# Mutating a nanobody against a DUF3077 domain-containing protein

The binder covered a helical surface of a DUF3077 domain-containing protein, where leucines, valines and alanines lie between charged residues. Binding was never measured, and every structure and outcome here was computed.

Target sequence: MFEKRSQPPSTFEVAATMAAIESLHGTLSMARALVVTGRAIDLAGLDREAARLCAAVACLPGDSGRALLDPLQTLTREVDLLTGCMPRP

Starting nanobody: EVQLVESGGGLVQAGGFLRLSCELRGSKFSLFTMAWFRQAPGKEREFVAGMGSSGYYAEFVKGRFTISRDNAKSTVYLQMSSLKPEDTAIYFCARGLLGLDVRREDEVAYWGRGTQVTVSS

Predicted structure:
């Protein structure tokens, strides 16, 4: 454990990023359900949300992004599942 | 199904060069950090190079290898030069988790099967 005299990583930034991960996961799960039933989805919007999340994670200080490993594994799985349901470019 | 397909390995003389390629299939290539790890016989797998927005390298690389990506081909490359016998290993392509750079094995979502690089003295 790193010494406590310095400020800990921002819990607000990590919590906000966690909330964004959960929101995107829900959006992707819904998008995958639509694709499976043959419905159109907003791919450009999903790409923008994913890019915004990647930027937020990259901006987290030090190794604090590692606290998000499990949620990011779950989110990454959903991204891959959605990609697998879609026609190849 | 996400797949990583490595190619470009082989036998080369010390001081030589090789270019490894890794194509990512079944995934949105541009969203993820790609990386190369290697494993010599009897050793633990170790990080070699990663490619997020820019390339980053293990210290032992010392400018000898260059990582690059071509998003249109969903392919990451490792250009290896000034090869030494100690570079002999199986080289593995790795794809990360969304948002994280890859430097450790627990940050890898998918591994390739590996491609052998053998550097003779």
């Amino acid at each position: 454990m790193f010494e406590k005299r310095s400020q800990p990583p921002s819990t607000f930034e990590v919590a906000a990023t966690m909330a964004a991960i959960e929101s995107l996961h829900g959006t992707l799960s819904m998008a995958r359900a639509l694709v499976v039933t043959g419905r159109a989805i907003d791919l450009a919007g999903l790409d923008r949300e994913a890019a915004r999340l990647c930027a937020a994670v990259a901006c987290l200080p030090g190794d604090s992004g590692r606290a998000l490993l499990d949620p990011l594994q779950t989110l990454t799985r959903e991204v891959d599942l959605l990609t697998g349901c879609m026609p190849r470019p | 199904e996400v797949q990583l397909v490595e190619s470009g390995g082989g036998l080369v003389q010390a001081g030589g060069f090789l270019r490894l390629s890794c194509e990512l299939r079944g995934s949105k290539f541009s969203l993820f950090t790609m990386a190369w790890f290697r494993q010599a016989p009897g050793k633990e797998r170790e990080f070699v190079a990663g490619m997020g927005s820019s390339g980053y390298y293990a210290e032992f690389v010392k400018g000898r290898f260059t990582i690059s990506r071509d998003n249109a081909k969903s392919t990451v490359y490792l250009q290896m030069s000034s090869l030494k016998p100690e570079d002999t290993a199986i080289y593995f392509c790795a794809r990360g988790l969304l948002g994280l750079d890859v430097r450790r094995e627990d940050e890898v979502a998918y591994w390739g099967r590996g491609t052998q690089v053998t550097v003779s003295s």

Residues are numbered sequentially along each chain, without an antibody scheme. Each step mutated the nanobody's parent sequence, the best design so far, and was compared with it.

1. The first step was S27→N + Y110→M. In CDR1, S27 grazed target D80 and T83, while Y110 in CDR3 hydrogen-bonded to D80. The score was essentially unchanged, and the parent sequence stayed. That hydrogen bond and binder K28's salt bridge to target D47 disappeared, perhaps offset by new packing against target L43 and T83.

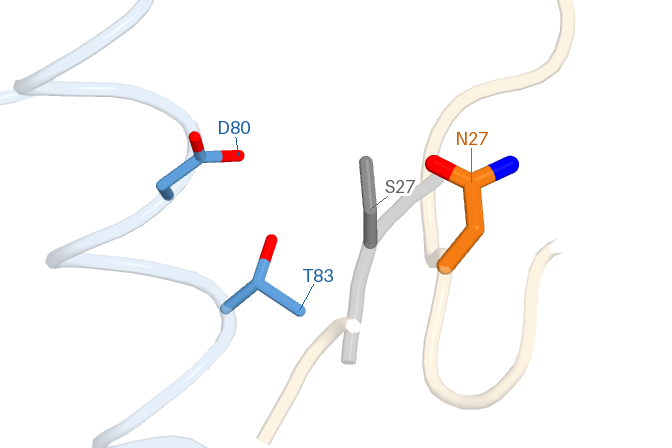
S27→N near target D80 and T83, with the old side chain gray, the new one orange and target residues blue. The close-ups each come from a single predicted structure, whose polar contacts are dashed; the text counts only contacts that most of the models share.

2. L97→I altered a CDR3 leucine lying against target L72, Q73 and T76. The model found binding about equally likely, so leucine remained. Isoleucine lost T76 but kept the other two, suggesting some tolerance in side-chain shape.

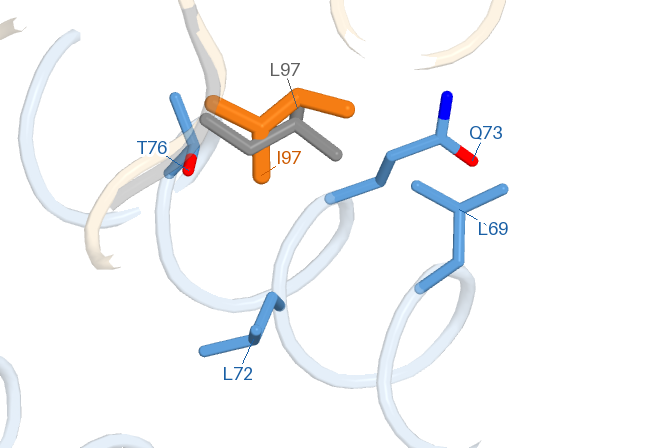
L97→I with target L69, L72, Q73 and T76.

3. G99→W + D106→S changed a CDR3 glycine skimming target C54, V57 and A58, and an aspartate salt-bridged to target R66. The pair was far inferior by the score and was discarded. Tryptophan reached a hydrophobic patch including target L24, L53 and L75, but binder D106 and E107 both lost their bridges to R66. Either bulk or lost charge pairing could have been responsible.

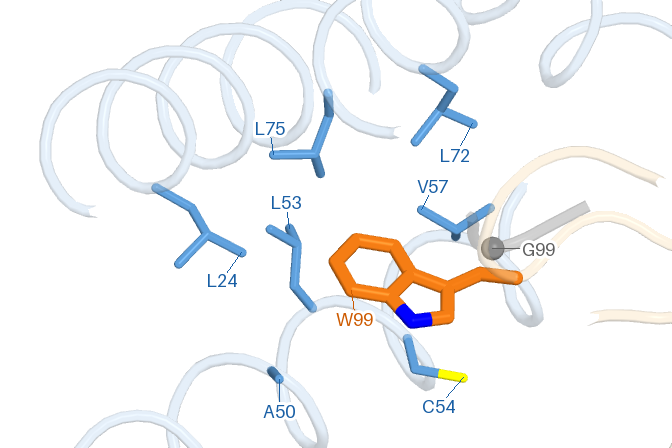
G99→W among target L24, L53, C54, L72 and L75.

4. R104→I replaced a CDR3 arginine that rested against target R66 despite their shared positive charge. By the model, this variant was less likely to bind, and it was dropped. Isoleucine made no lasting contact, and the salt bridges from binder D106 and E107 vanished. Losing them probably outweighed any relief of repulsion.

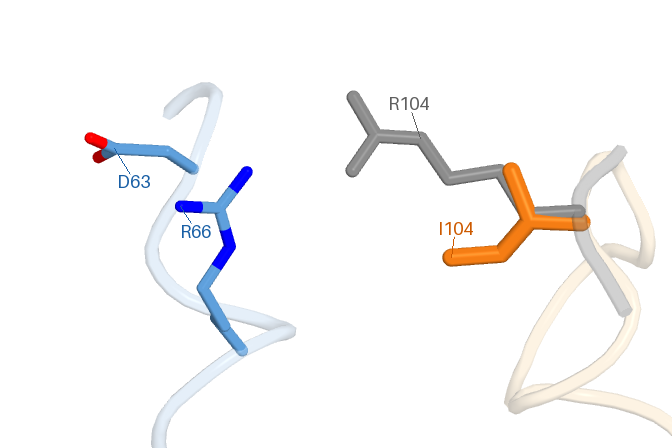
R104→I near target D63 and R66.

5. Next came L98→N + L100→R, both in CDR3. L98 touched target C54 and L75 and made a backbone hydrogen bond to T76; L100 lay against V57, G65, L69 and L72. The score placed this variant far below the parent sequence, which was kept. The model could not position the nanobody reliably, plausibly because polar and charged groups suit this nonpolar surface poorly.

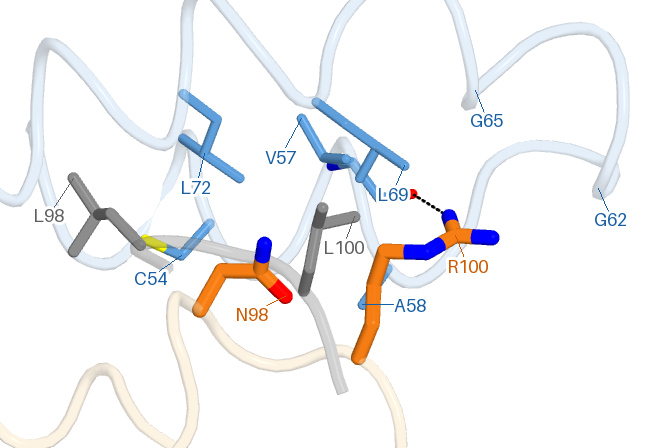
L98→N + L100→R with target C54, V57, L69 and L72.

6. S27→D + G99→F changed the serine at the edge of target D80 and the glycine beside C54. Binding became much less likely by the model, and neither mutation was retained. Phenylalanine made extensive hydrophobic contacts, but binder L98 shifted off C54, and D27 brought negative charge close to D80. Loop displacement and repulsion may both have contributed.

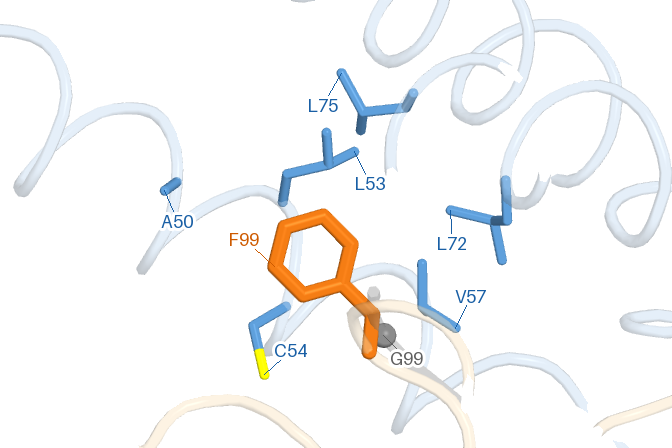
G99→F among target A50, L53, C54, V57, L72 and L75.

7. L98→N + Y110→K replaced the leucine touching target C54 and L75 and the tyrosine bonded to D80. This combination was rejected as far inferior by the score. Asparagine kept only C54, and lysine found no steady partner. A polar amide on a hydrophobic patch was a likely cost, though it was never tested alone.

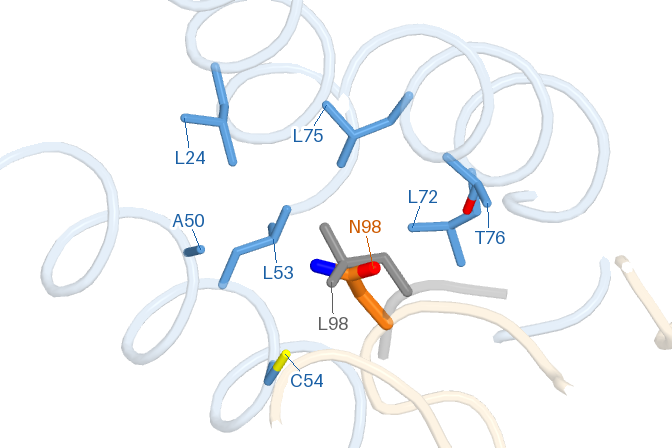
L98→N with target L53, C54, L72, L75 and T76.

8. Y110→N, on its own, exchanged the tyrosine that hydrogen-bonded to target D80. The design was superior by the score and became the parent sequence. Asparagine made no persistent target contact, so that hydrogen bond was evidently dispensable. The contacts did not explain the gain.

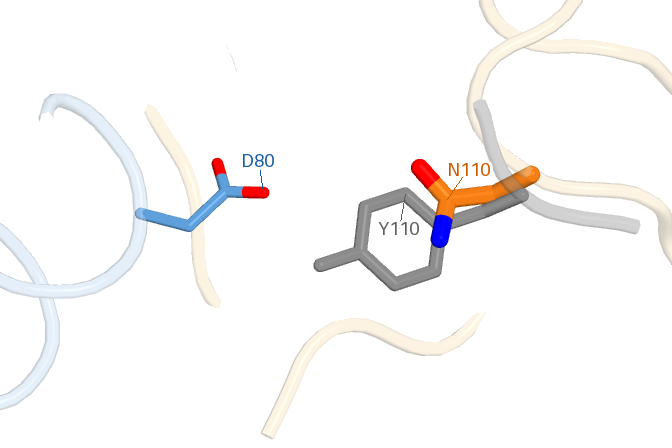
Y110→N beside target D80.

9. K28→P + L98→P changed the CDR1 lysine paired with target D47 and the leucine whose backbone bonded to T76. The model judged this design more likely to bind, and both prolines were carried forward alongside N110. P28 met target V79 and P98 met L72, while binder L31 gained C54 and V79, and binder L97 gained L69. Proline restricts the backbone and may have settled the loops into a closer fit, but this step could not divide the credit.

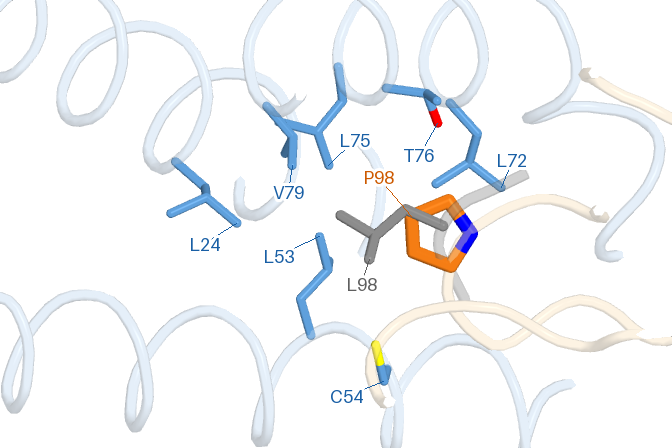
L98→P with target C54, L72, L75, T76 and V79.

10. R104→L revisited the arginine lying against target R66. The score hardly moved, and arginine stayed. Leucine only brushed R66, but unlike isoleucine in step 4, which had a different parent sequence, it left the neighboring salt bridges intact. Those bridges seemed to matter more than the arginine itself.

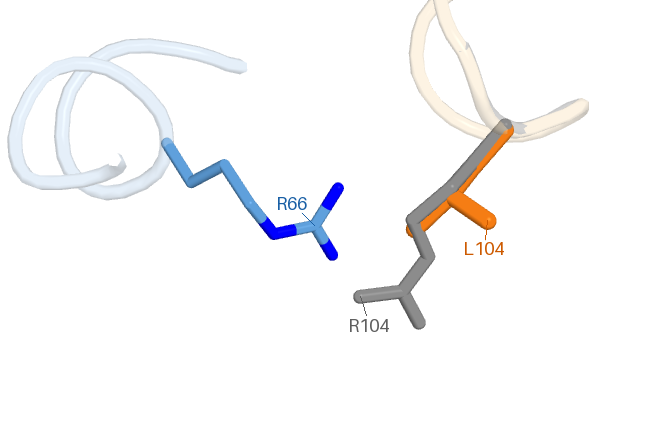
R104→L beside target R66.

11. G99→L was a single mutation of the glycine skimming target C54, V57 and A58. It left the nanobody far less likely to bind, by the model, and glycine was kept. Leucine touched target L53, C54 and L72, but binder L31 lost A50 and C54, and binder L100 lost V57. As in steps 3 and 6, a large side chain here appeared to displace its neighbors; the loop may also need glycine's backbone freedom.

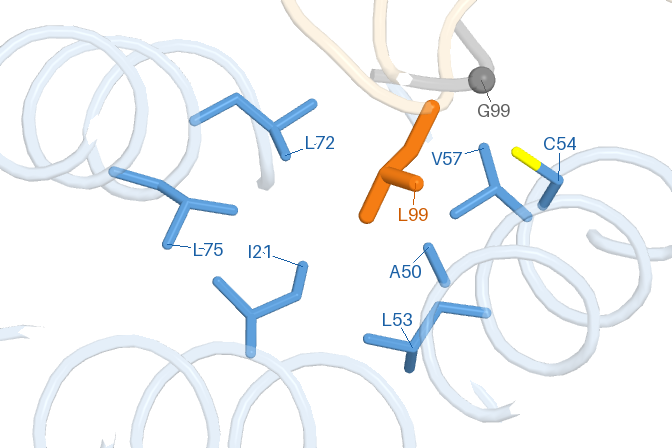
G99→L among target L53, C54, V57 and L72.

12. P28→I + D106→H altered the proline against target V79 and the aspartate paired with R66. The variant proved inferior by the score and was set aside. Isoleucine preserved the V79 contact, whereas histidine only grazed R66, L69 and Q73. The missing salt bridge was the likelier cause, although the mutations were not separated.

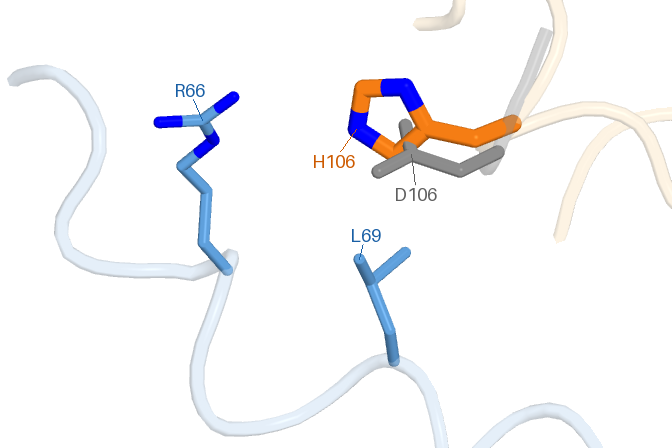
D106→H near target R66 and L69.

13. P28→H + L31→M changed two CDR1 residues touching target V79, with L31 also covering A50 and C54. The predicted chance of binding was about the same, so the parent sequence stood. Histidine made only glancing contacts, but methionine kept all three of leucine's partners, as might be expected of a similarly sized nonpolar residue.

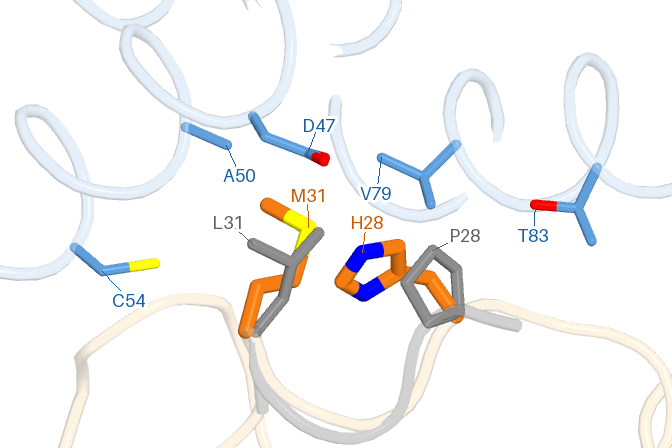
P28→H + L31→M with target D47, A50, C54, V79 and T83.

14. G99→L + L100→V combined a mutation at the glycine beside target C54 with one at the leucine spanning V57, G65, L69 and L72. By the score it was greatly inferior, and it went no further. No reliable binding arrangement emerged. Since G99→L alone had been very costly, valine's shorter reach could not be judged separately.

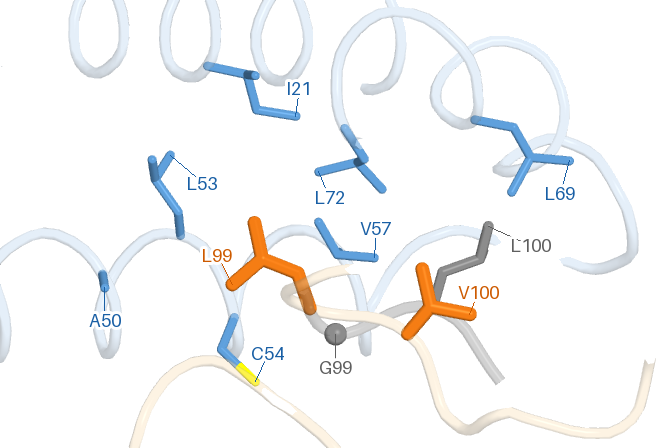
G99→L + L100→V with target L53, C54, V57, L69 and L72.

15. L31→Q + P98→A replaced the leucine against target A50, C54 and V79 and the proline against L72. The model rated binding much less likely, and both mutations were dropped. Glutamine touched only A50 and A51, while alanine made just faint contacts. Both changes weakened nonpolar packing, so either could have driven the decline.

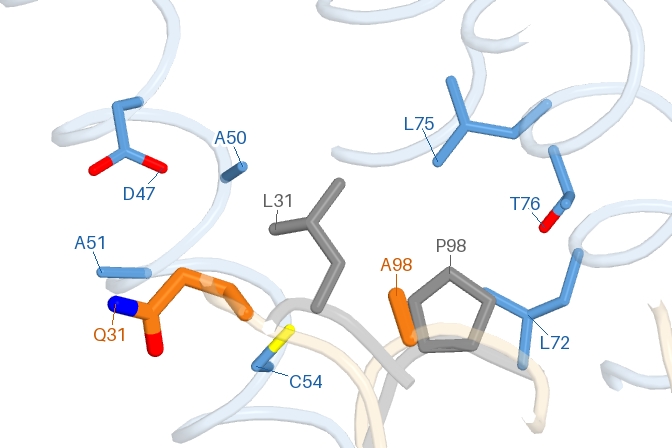
L31→Q + P98→A with target A50, A51, C54, L72 and T76.

16. G26→Y + P28→W enlarged a CDR1 glycine at the fringe of target D80 and T83 and the proline against V79. The result was level with the parent sequence by the score and was not adopted. Tyrosine reached target R88, and tryptophan spread across L46, D47, A50 and V79. This edge apparently had room for large rings without rewarding them.

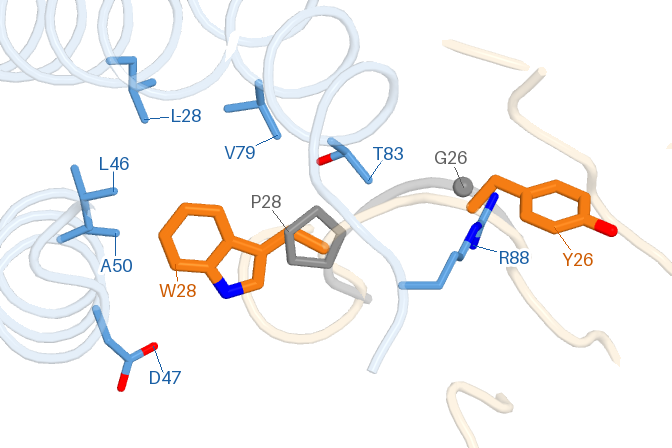
G26→Y + P28→W with target L46, D47, A50, V79 and R88.

17. P98→L returned the proline touching target L72 to the original leucine. The reversion was less likely to bind, by the model, so proline stayed. Leucine recovered C54, L75 and the backbone bond to T76, but binder L31 lost C54 and V79, and binder L100 lost V57. This isolated a benefit of P98, probably that it let neighboring residues seat better.

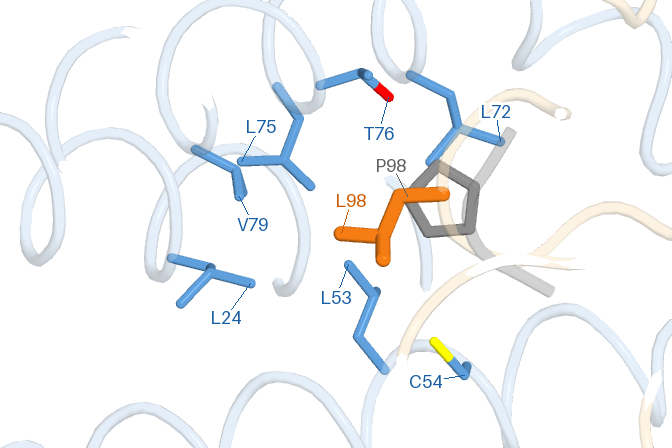
P98→L with target C54, L72, L75, T76 and V79.

18. P28→K + R104→Y changed the proline against target V79 and the arginine against R66. The score showed no real difference, and the parent sequence was retained. Lysine restored the salt bridge to target D47, while tyrosine just skirted R66. Together with step 17, this suggested that P98 supplied most of the gain in step 9.

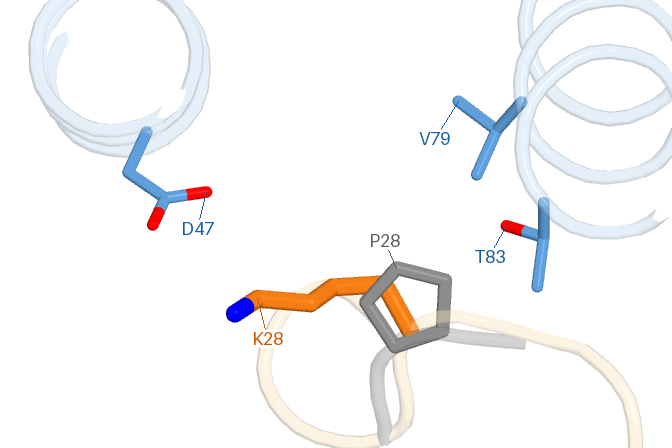
P28→K with target D47, V79 and T83.

The best design carried K28→P + L98→P + Y110→N. It was far superior to the starting nanobody by the score, and its interface was predicted with confidence.

Final nanobody: EVQLVESGGGLVQAGGFLRLSCELRGSPFSLFTMAWFRQAPGKEREFVAGMGSSGYYAEFVKGRFTISRDNAKSTVYLQMSSLKPEDTAIYFCARGLPGLDVRREDEVANWGRGTQVTVSS

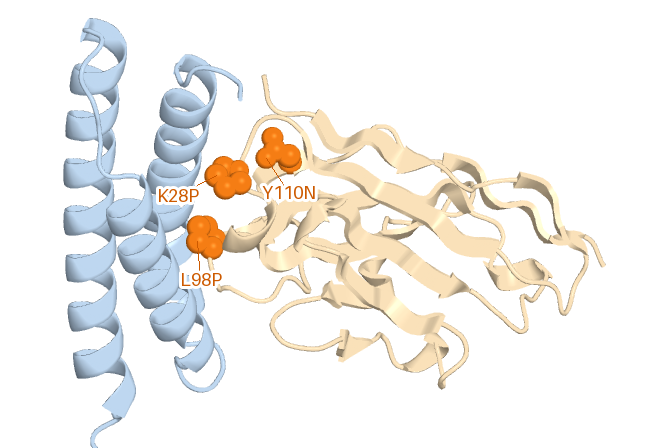
The final complex, with the target pale blue, the binder pale orange and side chains that differ from the start as orange spheres.

For this target, the predictions favor a nonpolar center flanked by charge pairs. Binder position 31 suits leucine or methionine against target A50, C54 and V79, and position 97 suits leucine or isoleucine against L72 and Q73. Binder L100 covers target V57, L69 and L72, with proline preferred at 98 and glycine at 99. At the flanks, the acidic binder residues D106 and E107 pair with target R66, and binder R95, never mutated, pairs with D80. Asparagine is favored over tyrosine at 110, while position 28 appears permissive.

The predictions argue against bulk at 99 and against disturbing the salt bridges to R66. They also disfavor polar residues at 31, 98 and 100, although those were tested only in combinations. A new side chain's extra contacts brought no predicted benefit when its neighbors lost theirs.